Scientist: The target is the bacterial large ribosomal subunit protein uL22: MEAVAVARYVRMSPRKLRLVADEIRGYEVAEALDILKYTNKRAIEPIYKLIRSASANAQVKSEAVDTAKMYIKKILVDEGPILKRFRPRARGRAARIRKRTSHVTVVISD

The starting binder is a minibinder: GDEDEEDEEMRAMLRKAAREKVEILRLLAQGRSPDPFIGFQFDDPEILELFEKIVAEVEAEEKAKAQ

Predicted complex (target, then binder):
Amino acid sequence: MEAVAVARYVRMSPRKLRLVADEIRGYEVAEALDILKYTNKRAIEPIYKLIRSASANAQVKSEAVDTAKMYIKKILVDEGPILKRFRPRARGRAARIRKRTSHVTVVISD
Amino acid sequence: GDEDEEDEEMRAMLRKAAREKVEILRLLAQGRSPDPFIGFQFDDPEILELFEKIVAEVEAEEKAKAQ
């Protein structure tokens, strides 16, 4: 049994997210969450939320599954679009805000 | 200008994302598992506000078409 979750438009570079993803790939969900909990990096929050979403999705598919004992079968980080937003001039210069985004996919399995 | 084109690109991207979100909400309302589940992690307050506005527009459009 597998459950898949995707985080779209994460405002963080793929490189930073891949470093976190590499630390937890293959671990049980409970172990991965513990590793992330004790990692003091901004990059962990999107992945922490993502794993919890996958666990909730697995629970919707099966009432009997123990999601804590499922493991991270795949975790993939893809480049997303660059978000471009103009801000009103506060200091007399137009500023283009270019925010790199990523899409992260997790697959958990029993 | 360039600013107008970039704003149109952003709005089009957000509308595409909003259609995905409306479908996920529909499945969840039916008690069905979205597979995959998709979380939209916009963190810019202005982009998030615009995204939520577009989601409401898409929901209204879908209801109008069903009638």
């Amino acid at each position: 049994m597998e459950a898949v979750a995707v985080a779209r438009y994460v405002r963080m570079s793929p490189r930073k997210l891949r470093l976190v993803a590499d630390e937890i790939r293959g671990y049980e969900v409970a172990e991965a969450l513990d590793i992330l909990k004790y990692t003091n990096k901004r990059a962990i929050e999107p992945i922490y939320k993502l794993i919890r979403s996958a666990s909730a999705n697995a629970q919707v598919k099966s009432e009997a599954v123990d999601t804590a004992k499922m493991y991270i079968k795949k975790i993939l980080v893809d480049e997303g679009p660059i978000l471009k937003r103009f801000r009103p001039r506060a200091r007399g210069r137009a500023a283009r805000i270019r925010k790199r985004t990523s899409h992260v996919t997790v697959v958990i399995s029993d | 200008g360039d600013e107008d084109e970039e704003d149109e690109e952003m709005r089009a991207m957000l509308r595409k994302a909003a259609r995905e979100k409306v479908e996920i909400l529909r499945l969840l309302a039916q008690g069905r598992s979205p597979d995959p589940f998709i979380g939209f992690q916009f963190d810019d307050p202005e982009i998030l506000e615009l995204f939520e506005k577009i989601v409401a527009e898409v929901e209204a459009e879908e209801k109008a078409k069903a009638q």

Colleague: All structures and outcomes here are computed predictions, untested by experiment.

Scientist: Does Gln41→Asn/Asp43→Gln in the binder loosen its hold?

Colleague: Yes, the predicted hold is reduced. In the starting loop, Gln41 touches target Ala7, Val10 and Pro46 and makes a backbone hydrogen bond with Arg8, while Asp43 forms a salt bridge with target Arg11. The mutant has no reliable placement, perhaps through lost reach or charge.

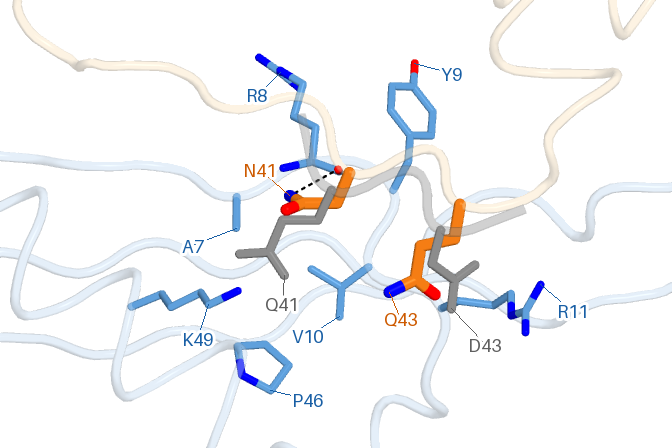
Gln41→Asn/Asp43→Gln near target Val10, Arg11 and Pro46, with old side chains gray, new ones orange and target residues blue. Here and below, any dashes link polar atoms that lie close in one sampled model; only those that persist from model to model count as bonds in the text.

Scientist: Assess whether Glu20→His/Phe40→Met damages binding.

Colleague: It does; predicted binding suffers badly. Glu20, on the first helix, pairs with target Arg8, and Phe40, on the strand, lies against Arg8 and Tyr9. Removing both the charge and the ring may explain why no dependable complex emerges.

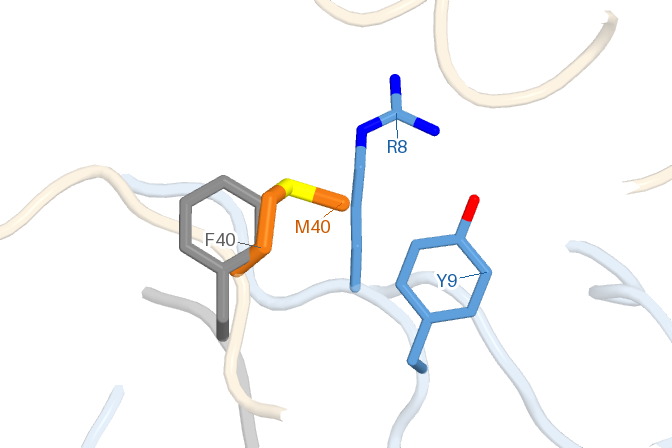
Phe40→Met beside target Arg8 and Tyr9.

Scientist: Is the Glu6→Met/Gly39→Leu mutant a stronger binder?

Colleague: Yes, it is predicted stronger and becomes the baseline. Leu39 keeps the strand's backbone bonds to target Val6 and Arg8 and reaches Lys49, probably covering surface that glycine leaves bare. Met6 trades a salt bridge with target Arg96 for simple contact. Either change could be responsible.

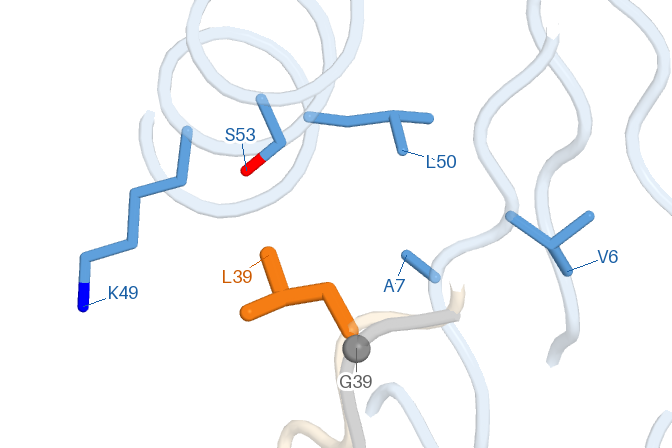
Gly39→Leu near target Val6, Lys49 and Ser53.

Scientist: Does Ile38→Val/Gln41→Phe weaken the hold?

Colleague: No, the modelled hold is about the same, so the baseline stays. Val38 still meets target Arg8. Phe41 adds target Lys49 but loses a hydrogen bond to Pro46's backbone, possibly an even trade.

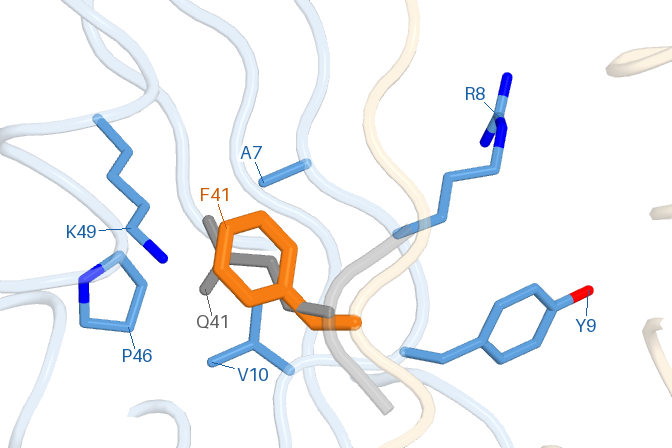
Gln41→Phe among target Ala7, Val10, Pro46 and Lys49.

Scientist: Assess whether Phe37→Pro/Ile38→Val harms binding.

Colleague: It doesn't; predicted binding improves, and both changes are kept. Pro37 retains target Ala5, Asn57 and the backbone bond to Val6, but loses Ser53 and the bond to Val4. Val38 only grazes the target. The contacts don't readily explain the gain, though proline may stiffen the loop entering the strand.

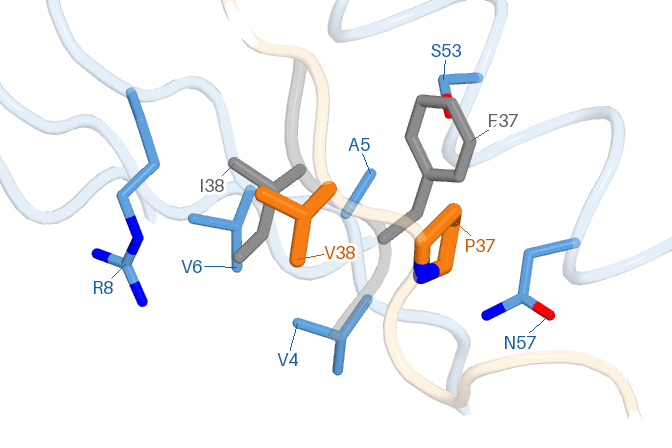
Phe37→Pro/Ile38→Val near target Ala5, Val6, Arg8 and Asn57.

Scientist: Does Asp2→Pro/Met13→Glu/Phe40→Tyr bind more strongly?

Colleague: Yes, the prediction is stronger, making this the baseline. On the first helix, Glu13 gives up methionine's contact with target Leu83 but hydrogen-bonds to Tyr9, a plausible contributor. Tyr40 keeps a ring against target Arg8 and Tyr9, and Pro2 newly brushes target Phe86.

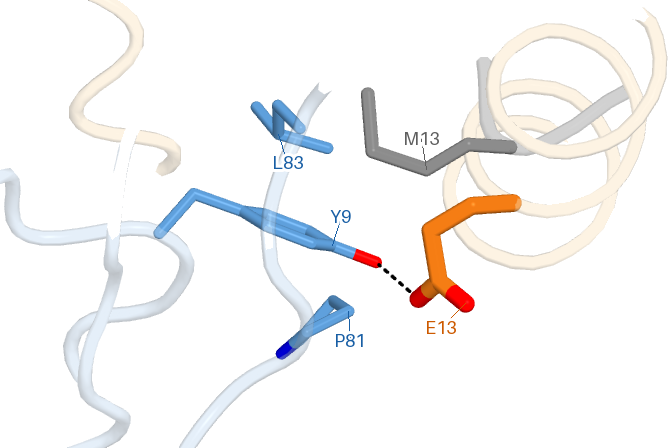
Met13→Glu beside target Tyr9, Pro81 and Leu83.

Scientist: Does Pro34→Leu/Tyr40→Ala/Asp43→Tyr reduce the hold?

Colleague: Yes, the predicted hold drops sharply, and the binder shifts. Ala40 no longer reaches target Tyr9, Leu34 loses a faint contact with Asn57, and Tyr43 leaves Arg11 for Ala7, Pro46 and Lys49. The ring and salt bridge may have helped position the binder.

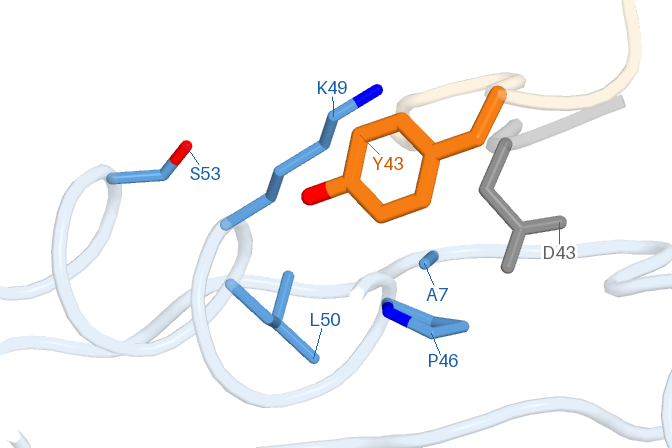
Asp43→Tyr near target Ala7, Pro46 and Lys49, with the old binder laid onto the new pose.

Scientist: Assess whether Met10→Leu/Glu13→Arg/Phe42→Arg damages binding.

Colleague: It does; predicted binding suffers greatly, with no trustworthy pose. In the baseline, Met10 and Phe42 touch target Leu83, and Glu13 and Phe42 meet Tyr9. Arginines probably suit this partly greasy patch poorly, especially amid the target's positive charges.

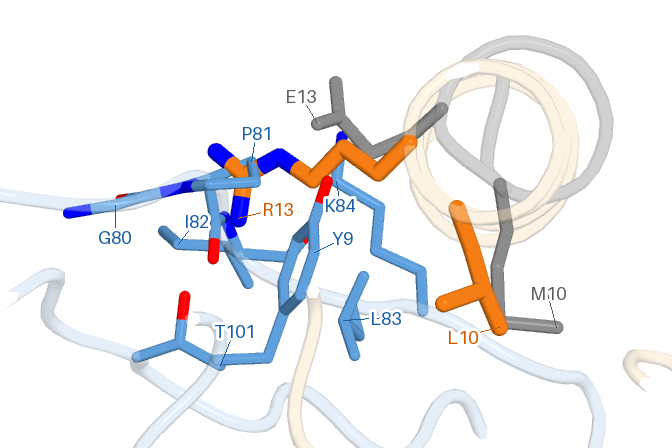
Glu13→Arg/Met10→Leu near target Tyr9, Pro81 and Leu83, with the mutant laid onto the baseline pose.

Scientist: Is Ala17→Asp/Tyr40→Gly a stronger binder?

Colleague: No, it is predicted far weaker. Asp17, on the first helix, adds polar bonds to target Arg8 and Tyr9, but Gly40 loses tyrosine's contact with both. The binder shifts, breaking the Glu13 hydrogen bond and Glu20 salt bridge. The new bonds apparently cannot compensate.

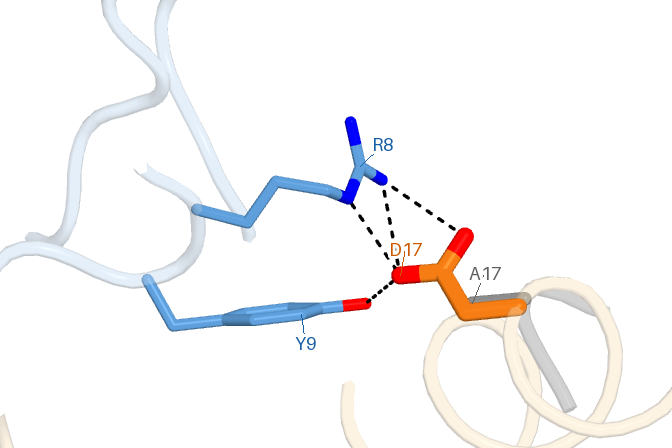
Ala17→Asp beside target Arg8 and Tyr9, with the old binder laid onto the new pose.

Scientist: Does Glu13→Arg/Glu20→Gln loosen the hold?

Colleague: Yes, the computed hold is much reduced, and the placement is uncertain. These glutamates bond to target Tyr9 and Arg8 respectively, so that face of the helix likely benefits from negative charge.

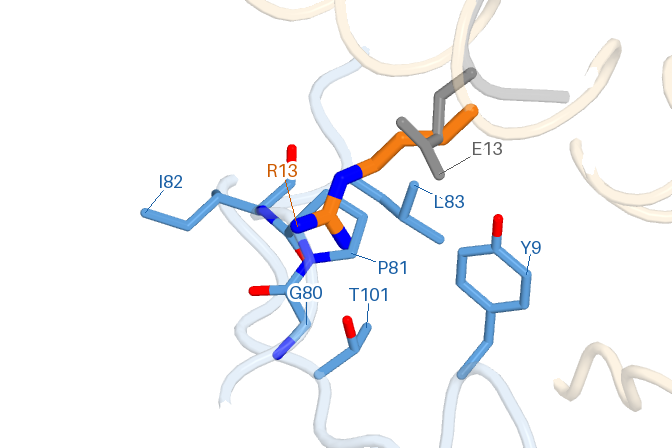
Glu13→Arg near target Tyr9 and Pro81, with the mutant laid onto the baseline pose.

Scientist: Assess whether Pro2→Arg/Ser33→Leu/Pro37→Ala hurts binding.

Colleague: It does; predicted binding suffers. Leu33, in the loop, spreads from target Val60 to Asn57 and Lys61. Ala37 regains the backbone bond to target Val4 but loses Asn57, and Arg2 leaves Phe86. Added loop flexibility might outweigh the new contacts.

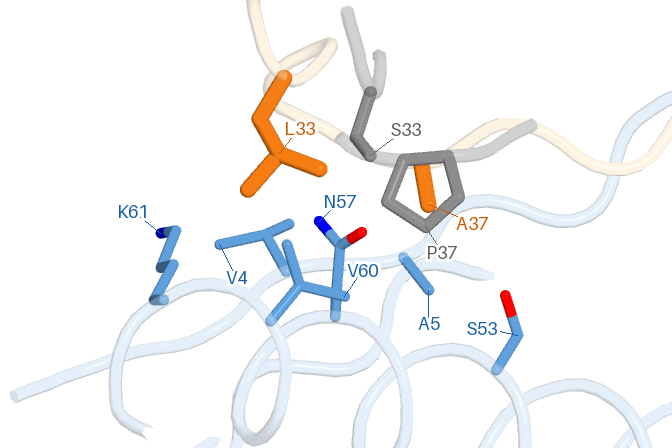
Pro37→Ala/Ser33→Leu near target Val4, Asn57, Val60 and Lys61.

Scientist: Is the Glu13→Gln/Pro36→Glu mutant stronger?

Colleague: No, it is predicted far weaker. Gln13 keeps target Pro81 but loses Tyr9, while Glu36 keeps Val4 but loses Val6. Binder Asp35 also lets go of target Asn57 and Lys61. A charged side chain probably sits poorly against those valines, though either change could matter.

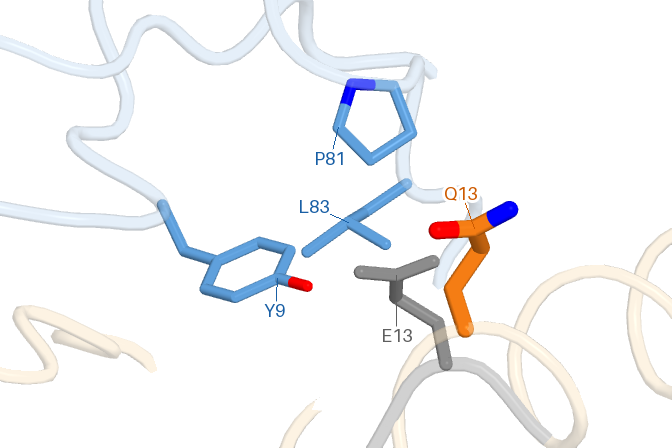
Glu13→Gln beside target Tyr9, Pro81 and Leu83.

Scientist: Does Asp7→Glu/Pro36→Val reduce the hold?

Colleague: No, the predicted hold is essentially unaffected, and the baseline stands. Val36 covers target Val4 and Val6 as proline does, suggesting a small nonpolar residue suffices. Glu7 gains a salt bridge to target Arg85, while binder Asp35 loses its bridge to Lys61.

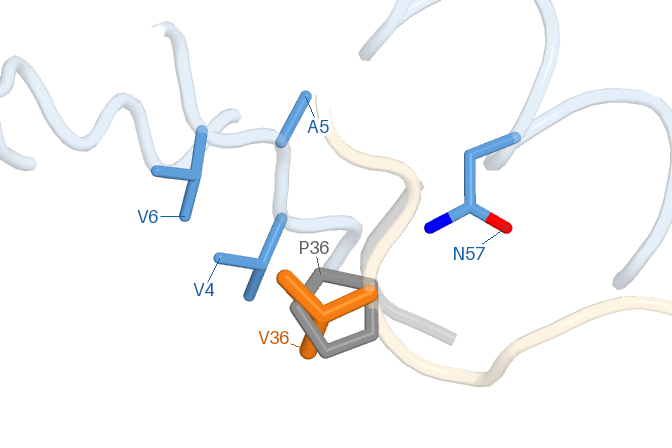
Pro36→Val against target Val4 and Val6.

Scientist: Assess whether Glu3→Asn/Asp43→Ile/Glu46→Ala damages binding.

Colleague: It does; modelled binding suffers. Asn3 picks up target Phe86, but Ile43 and Ala46, the latter on the second helix, merely touch target Arg11 and Arg85. Losing the salt bridges there is the likely cost.

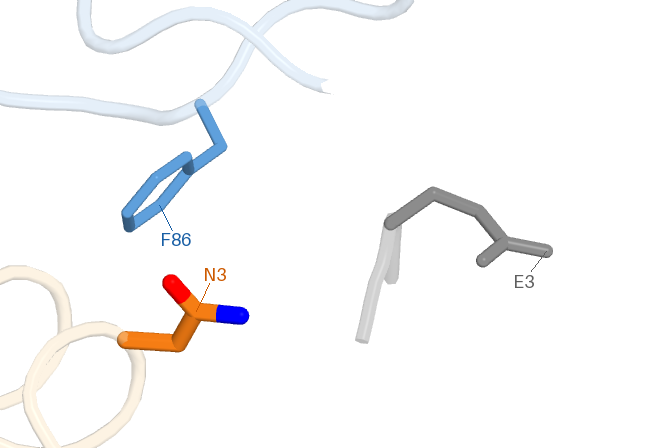
Glu3→Asn beside target Phe86, with the old binder laid onto the new pose.

Scientist: Is Ile24→Gln/Gln41→Phe a stronger binder?

Colleague: Yes, it is predicted stronger and becomes the baseline. Phe41 adds target Ala7 and Lys49 to Val10 and Pro46, while position 24 has no lasting target contact either way. Phe41 brought no gain earlier alongside Ile38→Val, so its benefit may depend on context, or Gln24 may help indirectly.

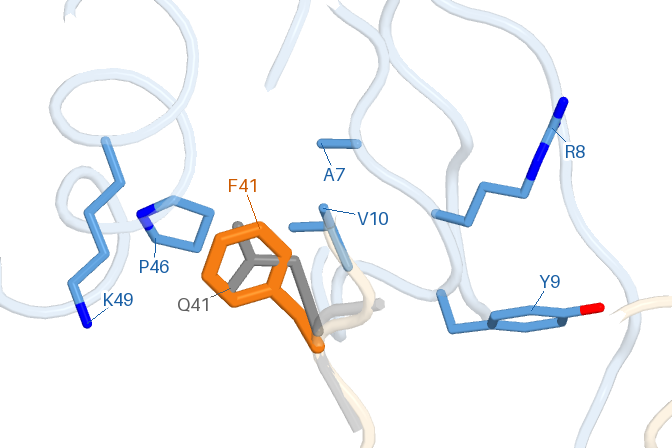
Gln41→Phe among target Ala7, Val10, Pro46 and Lys49.

Scientist: Does Leu39→Met/Phe41→Ile weaken the hold?

Colleague: Yes, the predicted hold is reduced. Met39 swaps target Ser53 for Ala7 and Leu50, but Ile41 loses Ala7, Pro46 and Lys49. The backbone bonds survive, so isoleucine's shorter reach is a plausible cause.

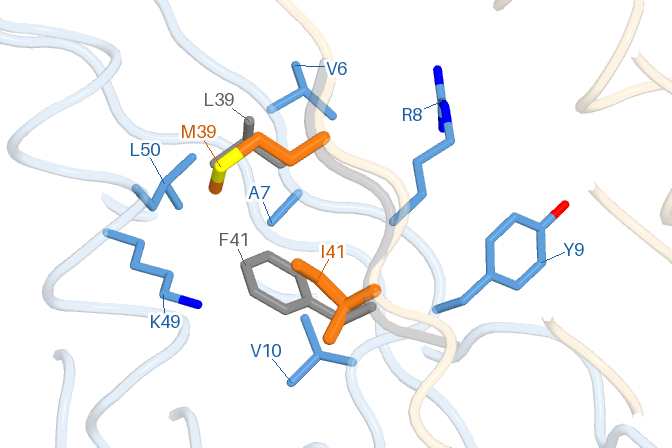
Leu39→Met/Phe41→Ile near target Ala7, Val10, Lys49 and Leu50.

Scientist: Assess whether Met10→Tyr/Pro37→Ile harms binding.

Colleague: It does; predicted binding suffers. Tyr10 rests on target Leu83, where methionine only skims Lys84. Ile37 adds target Ser53 and the backbone bond to Val4. These gains don't explain the decline, though losing proline's rigidity might.

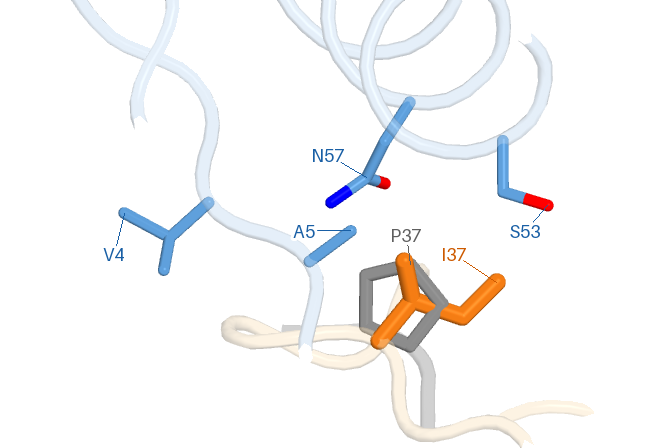
Pro37→Ile near target Val4, Ala5, Ser53 and Asn57.

Scientist: Which design comes out best overall?

Colleague: The baseline completed by Ile24→Gln/Gln41→Phe, which also carries Asp2→Pro, Glu6→Met, Met13→Glu, Phe37→Pro, Ile38→Val, Gly39→Leu and Phe40→Tyr. It is predicted to bind far better than the start, with a confidently modelled interface.

Its sequence is: GPEDEMDEEMRAELRKAAREKVEQLRLLAQGRSPDPPVLYFFDDPEILELFEKIVAEVEAEEKAKAQ

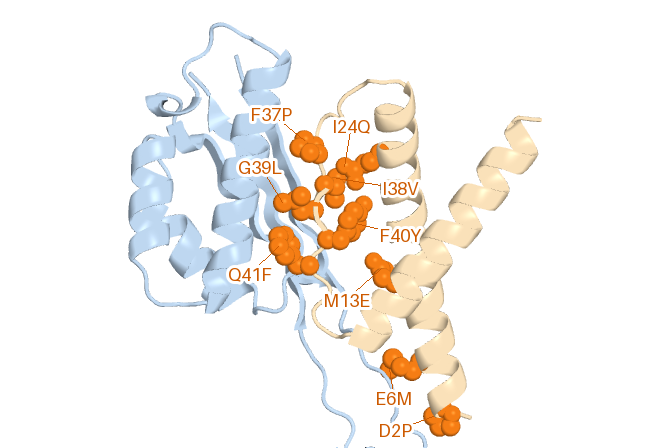
The final complex, with the target pale blue, the binder pale orange and side chains that differ from the start as orange spheres.

Scientist: What does this target want from a binder?

Colleague: The predictions favor a strand whose backbone, at binder positions 37, 39 and 41, pairs with target Val6 and Arg8. Leading into it, they favor a small nonpolar residue at 36 and proline at 37. Leu39 and Phe41 reach the target helix around Lys49, an aromatic ring at 40 covers target Arg8 and Tyr9, and Phe42 meets Tyr9 and Leu83.

Around that core, they favor acidic binder residues: Glu13 for target Tyr9, Glu20 for Arg8, Asp43 for Arg11 and Glu46 for Arg85. Changes came in groups, so individual credit is uncertain. Still, the predictions argue against neutralizing those acids, putting arginine at 13 or 42, charging 36, replacing Pro37, or shrinking 40 or 41.